Designing a minibinder against a streptococcal universal stress protein

The target is a universal stress protein from Streptococcus, with the sequence MTYQYKRILVGIDGSPQAEIALKKGIQIAINDKAELILAHVIDTRATQSVATLDGFVFEQLENEANRILKKYKELAQEKGLENVKSIIEFGNPKTLLATDIPEKENVDLIMLGATGLSTFERLLIGSSSEYIMRHAAVDILIVRK

The starting design is a 79-residue minibinder: EEDEEFIEYFLELFRADGDFNAEEVEVVRRGDLYGLYFPFDDSRFVVFEFLEDEDGDEVLFIKRFENEEAVEEYLEELQ

Backbone model:
């Protein structure tokens, strides 16, 4: 199946939901011959509530993000997707994933994943996903496993 | 009755944002598909689709349209 998208965004945070979205996003990107954009947002709201941020703290967070993103980029390549790109941003994950990154990267589809009760009457999603559903200006695909 | 609970879930989702007027939301149903029109934002017309795609995955597809006419054309294609 082709969805006819060209630039697909997946937010990566290490959660089961993000991995579900990633696997489907890889499949769609291969089928549509699209670019897959893996974005990790380092939430500075939590970091700033503890201490004043400095260069070492940001470097450590960025190194960890790069390690996670490298893992998932390699997974995409192992499945046959060559056109994959990684992005690290600092800030509010909700607004960055919903509007800022999609605008900067010309995204036309955001992938989200869901877990929870297996009844088809209900869909369990996180608060960032709810924000993206309300505020994103592009199409959204939510995958449940 | 299950349709009403599903629609209520999505209305509650958008009400929580505080910049949403539930009285301006229109619900349109075509068979198994549910469209929610959000005309409070001049540029937002969306359709929610629950389906099993050709790969066997359960998906919720949220498609954005430029106007109400485009939504109606899309819904006709699915029938």
């Amino acid at each position: 199946m082709t969805y006819q998208y060209k630039r697909i965004l997946v937010g990566i945070d290490g959660s089961p939901q993000a991995e579900i979205a990633l696997k489907k996003g890889i499949q769609i990107a291969i089928n549509d011959k699209a670019e897959l954009i893996l974005a990790h947002v380092i939430d500075t709201r939590a970091t700033q509530s503890v201490a004043t941020l400095d260069g070492f703290v940001f470097e450590q967070l960025e190194n960890e993000a790069n390690r996670i993103l490298k893992k998932y980029k390699e997974l995409a390549q192992e499945k046959g997707l060559e056109n994959v790109k990684s992005i690290i941003e600092f800030g509010n994950p909700k607004t960055l994933l919903a509007t800022d990154i999609p605008e900067k990267e010309n995204v036309d589809l955001i992938m989200l994943g869901a877990t929870g009760l297996s009844t088809f009457e209900r869909l369990l999603i996180g608060s960032s996903s709810e924000y993206i559903m309300r505020h994103a200006a592009v199409d959204i695909l939510i995958v449940r496993k | 009755e299950e349709d009403e609970e599903f629609i209520e879930y999505f209305l509650e989702l958008f009400r929580a944002d505080g910049d949403f007027n539930a009285e301006e939301v229109e619900v349109v149903r075509r068979g198994d598909l549910y469209g929610l029109y959000f005309p409070f934002d001049d540029s937002r017309f969306v359709v929610f689709e629950f389906l099993e795609d050709e790969d066997g995955d359960e998906v919720l597809f949220i498609k954005r349209f430029e106007n109400e006419e485009a939504v109606e054309e899309y819904l006709e294609e699915l029938q």

The binder's fourth strand pairs with the target's edge strand through backbone hydrogen bonds to I140, I142 and R144. Its first helix lies across target E130, M133 and R134, while its D53, D55 and D57 form salt bridges with target K24.

All structures and binding outcomes here are computed, not measured. Each round mutates the parent sequence, the best design so far, and mutations always refer to the binder.

Problem: Tell me whether F14Y/V28I/V59I/F61L improves or worsens predicted binding relative to the starting design.

Solution: It improves it, and this becomes the parent sequence. On the fourth strand, L61 keeps target Y3 and L141 but gives up phenylalanine's contacts with Y5 and I140, while I59 keeps target L141 and loses V143. Helix residue Y14 only grazes target M133 and R134, and I28 lies outside the interface. Binder Y9 gains a hydrogen bond to target E130. Aliphatic side chains may suit the greasy L141 patch, but no mutation can take individual credit.

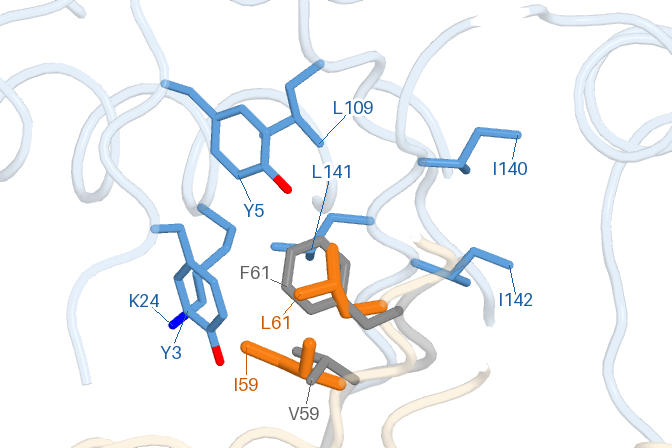
F61L and V59I near target Y3, Y5 and L141, with old side chains gray, new ones orange and target residues blue. The close-ups each come from a single predicted structure, whose polar contacts are dashed; a bond that most other predictions lack is treated as absent in the text.

Problem: Would E2D/E5D/F50I/L61Y disrupt predicted binding?

Solution: Yes, modelled binding suffers, so the parent sequence stays. Y61 retains leucine's contacts and adds packing and a hydrogen bond with target Y5. Near the binder's N-terminus, D2 and D5 merely brush the target's S118 to F120 stretch, and third-strand position 50 touches the target in neither form. These contacts do not explain the loss.

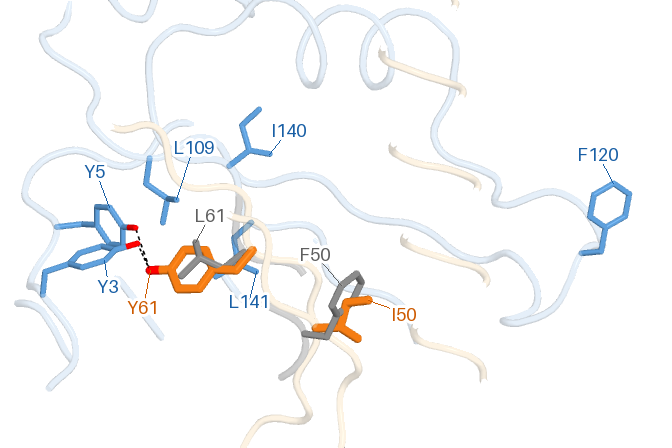
L61Y and F50I, with target Y3, Y5, F120 and L141.

Problem: What is the net effect of R44I/D55A on predicted binding?

Solution: There is essentially none, and neither mutation is kept. Loop residue D55 loses its salt bridge to target K24 and hydrogen bond to Q27, while third-strand position 44 loses a faint touch on target R134. Neighbouring binder aspartates still engage K24, which may make D55 dispensable.

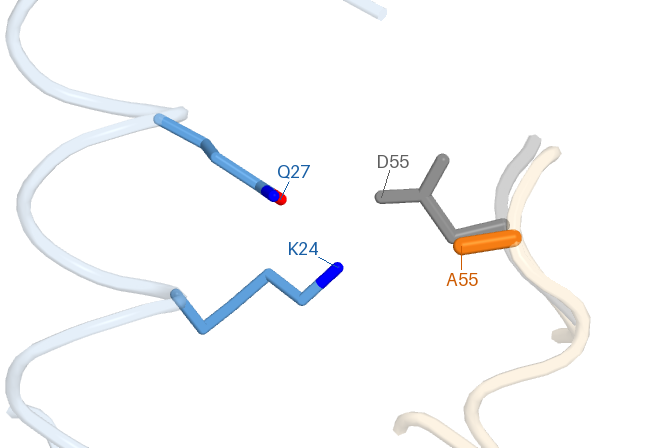
D55A beside target K24 and Q27.

Problem: In deciding what to keep, should we expect N21P/L51F to bind worse than the parent sequence?

Solution: No, predicted binding is about the same, so the parent sequence stands. On the third strand, F51 rests against target M1 and Y3, where leucine only skimmed Y3. Loop position 21 remains out of contact. Covering more of the target's N-terminus brings no evident benefit here.

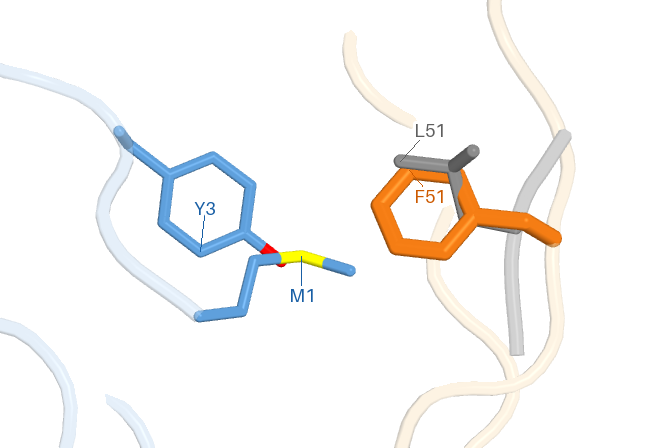
L51F with target M1 and Y3.

Problem: Tell me whether Y14A/D53L/L60A leaves predicted binding better or worse.

Solution: Worse, and the variant is dropped. A60 preserves the backbone pairing with target I142 but loses leucine's packing against it, touching R144 instead. L53 replaces a salt bridge to target K24 with simple contact. A14 no longer reaches target M133, and binder L13 loses that methionine too. Thinner hydrophobic cover and the lost charge pair are both plausible causes.

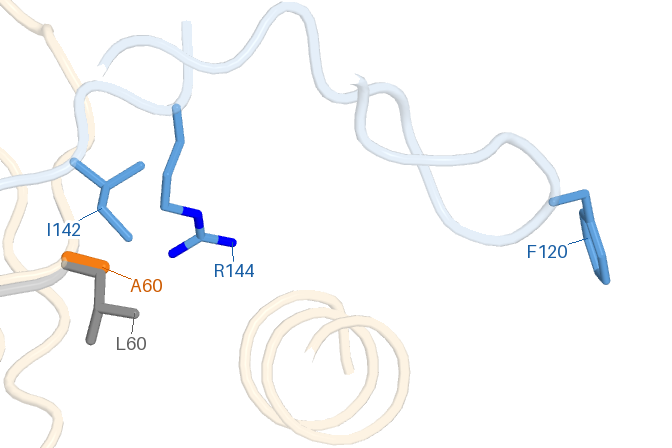
L60A with target F120, I142 and R144.

Problem: Would L51Y/D57N disrupt modelled binding?

Solution: No, it looks undisturbed, and the parent sequence is retained. Neutral N57, on the fourth strand, keeps contact with target V143 but forfeits the salt bridges to K24 and K145. Binder D55 also loses its K24 bridge, and Y51 makes no lasting contact. Exposed charge pairs compete with water, which may explain the tolerance.

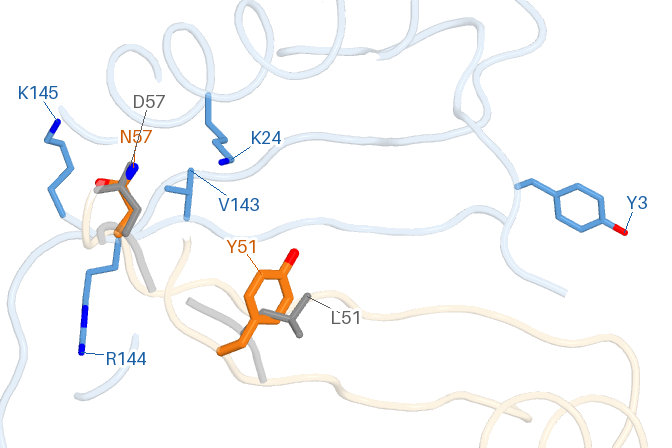
D57N and L51Y with target Y3, K24, V143 and K145.

Problem: What is the net predicted effect of F6Y/L13D on binding?

Solution: No net change is predicted, so neither mutation carries forward. In the first helix, Y6 keeps target L123 and adds M133. D13 abandons leucine's packing against target E130, M133 and R134 and puts a negative charge near E130. That looks unfavorable, so the tyrosine may be compensating, though the round cannot separate them.

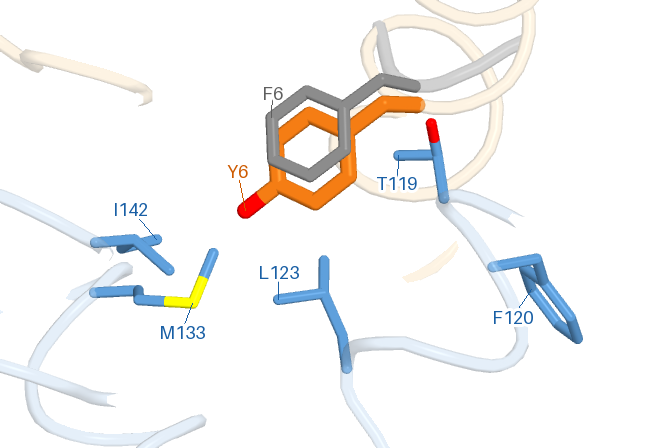
F6Y with target L123, M133 and I142.

Problem: Should we expect E2P/S43G/I62V to bind worse than the parent sequence?

Solution: No, it is predicted to bind better and becomes the new parent sequence. V62 keeps isoleucine's backbone pairing with target I140, and loop residues P2 and G43 stay clear of the target. Elsewhere, binder Y14 settles against target M133, L51 reaches target M1, and binder D3 forms a salt bridge with target R144. The benefit may be indirect, through loop shape or helix seating.

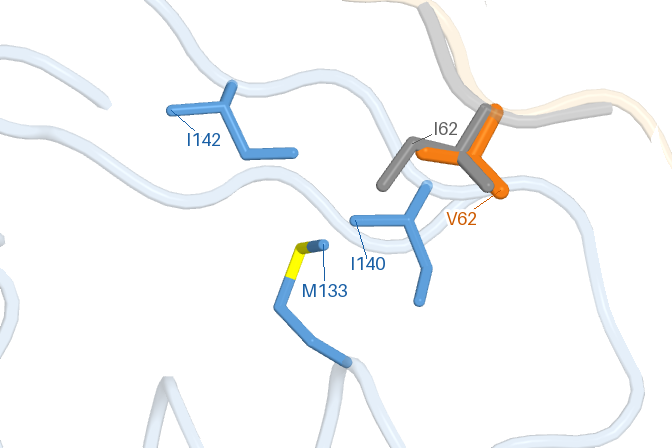
I62V with target M133, I140 and I142.

Problem: Tell me whether F10Y/R64L makes predicted binding better or worse.

Solution: Better, and both mutations join the parent sequence. Helix residue Y10 keeps target M133 and I142 while releasing L123 and I125. On the fourth strand, arginine had hydrogen-bonded to target A136 and D139 and lain against A137 and V138, whereas L64 only skims that area. Binder Y14 gains a backbone hydrogen bond to target R134, so the helix may sit more favorably despite the lost contacts.

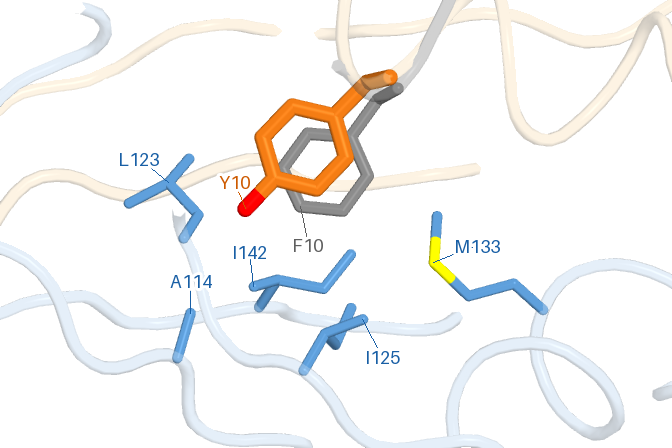
F10Y with target L123, I125, M133 and I142.

Problem: Would D3Q/D17E/D55Y/L64K disrupt predicted binding?

Solution: Yes, modelled binding declines, and the variant is discarded. In the binder's loops, E17 loses aspartate's salt bridge to target R134, Y55 trades polar bonds with target K24 and Q27 for packing against Q27, and Q3 reaches target F120. K64 hydrogen-bonds to the backbone of target M133 and A136, but binder Y14 loses its backbone bond to R134. A looser hold around that arginine may outweigh the additions.

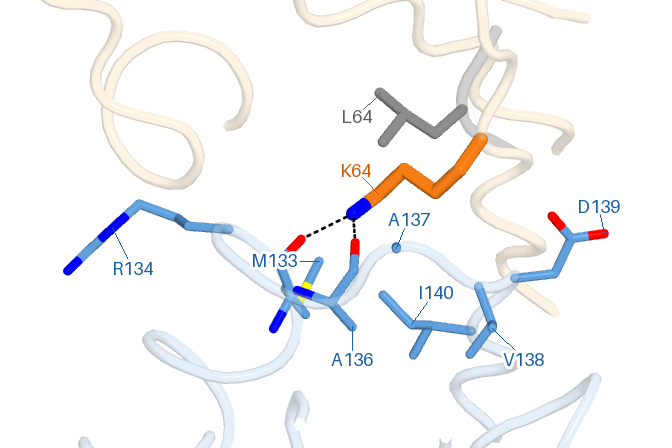
L64K with target M133, R134, A136 and D139.

Problem: What is the net effect of F50I/L64R on predicted binding?

Solution: A large net loss is predicted, so the parent sequence stays. R64 recovers its contacts along target A136 to D139, and I50 just grazes target F120. However, binder F6 leaves target R144, and Y14 again loses its bond to R134. Arginine was present in earlier parent sequences, so F50I deserves suspicion too: shrinking a residue that had no target contact could disturb the binder's own packing.

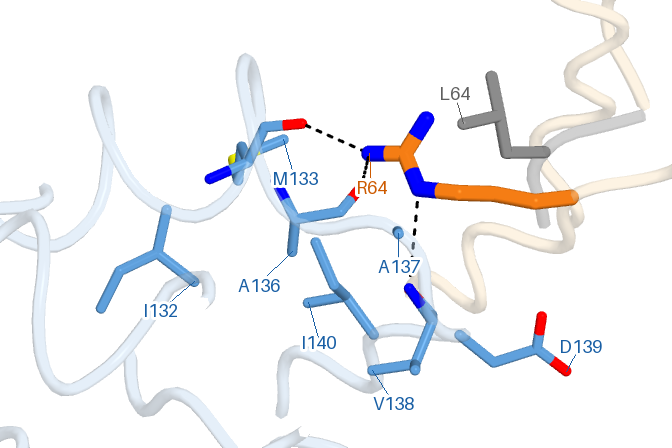
L64R with target M133, A136, A137, V138 and D139.

Problem: Should we expect D3E/E23D/Y34F to bind worse than the parent sequence?

Solution: Yes, predicted binding is worse, and it is set aside. Loop positions 3 and 23 and second-strand position 34 lack steady contact with the target before and after. Binder L13 and Y14 nevertheless lose their backbone bonds to target R134. The effect seems indirect, and the contacts do not reveal how it arises.

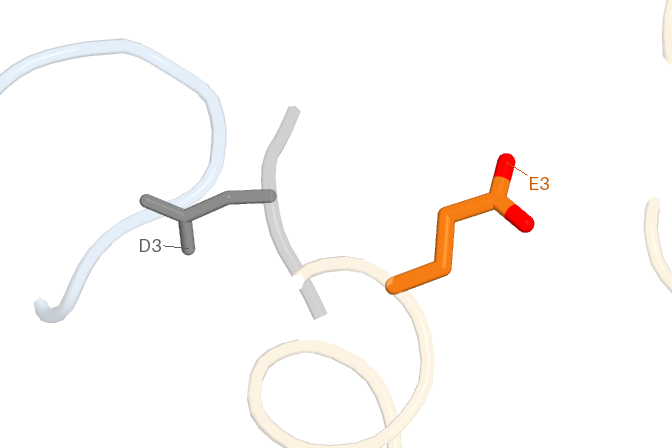
D3E, with the old binder laid onto the new pose and no target residue near enough to draw.

Problem: Tell me whether F6M/Y9F/I59V/L64K leaves modelled binding better or worse.

Solution: Worse, so none is kept. In the helix, M6 contacts target E121 instead of R144, and F9 loosens tyrosine's hold on target L123. V59 adds target V143 to L141. K64 again bonds to the target backbone, while binder Y14 loses its bond to R134 and K63 its bond to target Y5. Poorer helix seating is one possible cause.

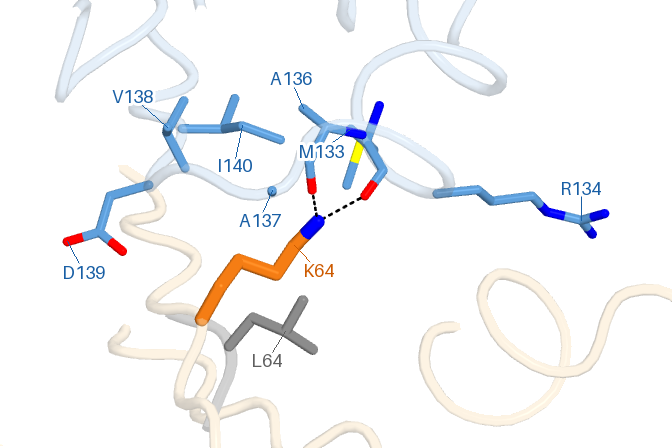
L64K beside target M133, A136, A137 and V138.

Problem: Would A16E/F50I/L64R disrupt predicted binding?

Solution: Yes, severely, and the parent sequence is unchanged. Loop residue E16 loses alanine's light touch on target R134, I50 makes no contact, and R64 again lies along target A136 to D139. Binder L13 and Y14 both lose their backbone bonds to R134. The shared F50I/L64R pair probably drives the predicted loss, although neither mutation is tested alone.

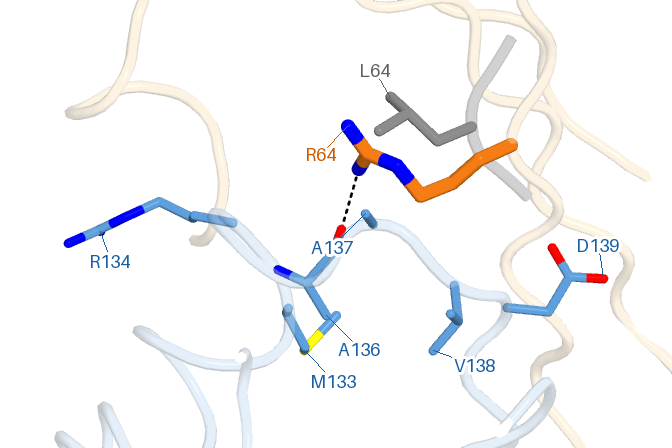
L64R with target R134, A136, A137 and D139.

Problem: What is the net predicted effect of F6L/Y9W/E54Y/E58D on binding?

Solution: A net loss is predicted, and the variant is not kept. Fourth-strand D58 preserves glutamate's backbone pairing and salt bridge with target R144, but L6 only brushes that arginine, where phenylalanine lay against it. W9 adds target I125 to L123, and loop residue Y54 loses a slight touch on target M1. With binder Y14's bond to R134 gone again, the helix mutations seem the likelier cause.

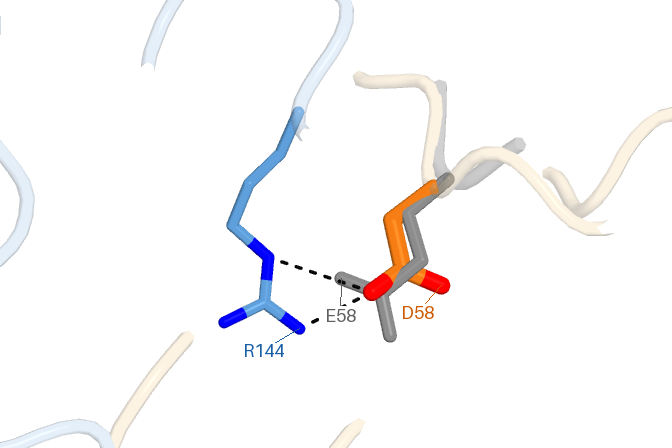
E58D with target R144.

Problem: Should we expect L13I/F40T/V62M/K63W to bind worse than the parent sequence?

Solution: Yes, far worse by prediction, so it is rejected. The binder shifts on the target. I13 keeps target E130 but loses M133 and the bond to R134, and second-strand T40 loses a faint R134 contact. W63 still touches target D139 but gives up lysine's salt bridge there and its hydrogen bond to target Y5. The longer M62 presses against target M133 and I140, possibly displacing binder L13 and Y14 from M133.

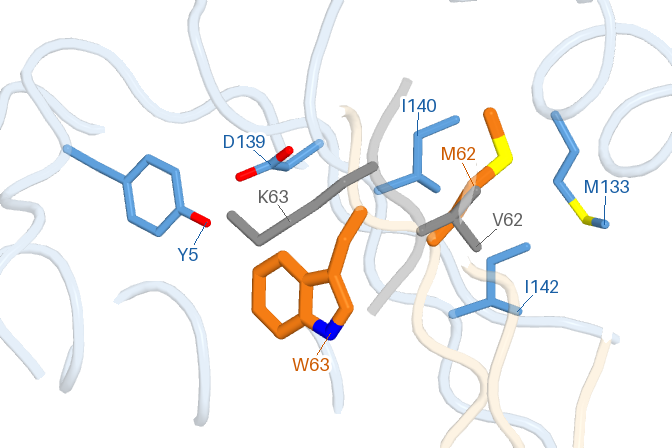
V62M and K63W with target Y5, M133, D139 and I140.

The best design overall is the one made by F10Y/R64L, with this sequence: EPDEEFIEYYLELYRADGDFNAEEVEVIRRGDLYGLYFPFDDGRFVVFEFLEDEDGDEILLVKLFENEEAVEEYLEELQ

It carries E2P/F10Y/F14Y/V28I/S43G/V59I/F61L/I62V/R64L. Its interface is confidently modelled, and it is predicted to bind far better than the starting design.

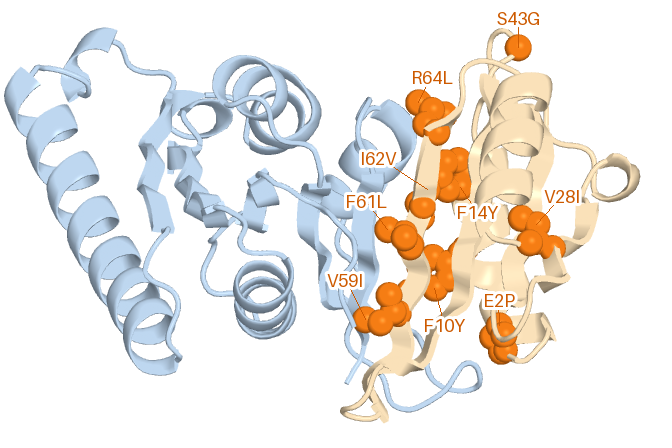
The final complex, with the target pale blue, the binder pale orange and side chains that differ from the start as orange spheres.

The predictions favor a binder whose positions 58, 60 and 62 pair with the backbone of target R144, I142 and I140. Along that strand they favor an acid at 58, aliphatic residues at 59 to 61, a compact valine at 62, lysine at 63 facing target D139, and leucine at 64. In the helix, they favor aromatics at 6 and 9, with Y10, L13 and Y14 gathered around target M133, and D17 just beyond to pair with target R134. The salt bridges from binder D55 and D57 appear more negotiable.

The predictions argue against combining F50I with L64R, and more tentatively against long basic residues at 64, alanine at 60, or extra bulk at 62 and 63. Above all, they favor keeping the helix seated against target M133 and R134, since added contacts elsewhere repeatedly fail to improve modelled binding when binder Y14's backbone bond to R134 is lost.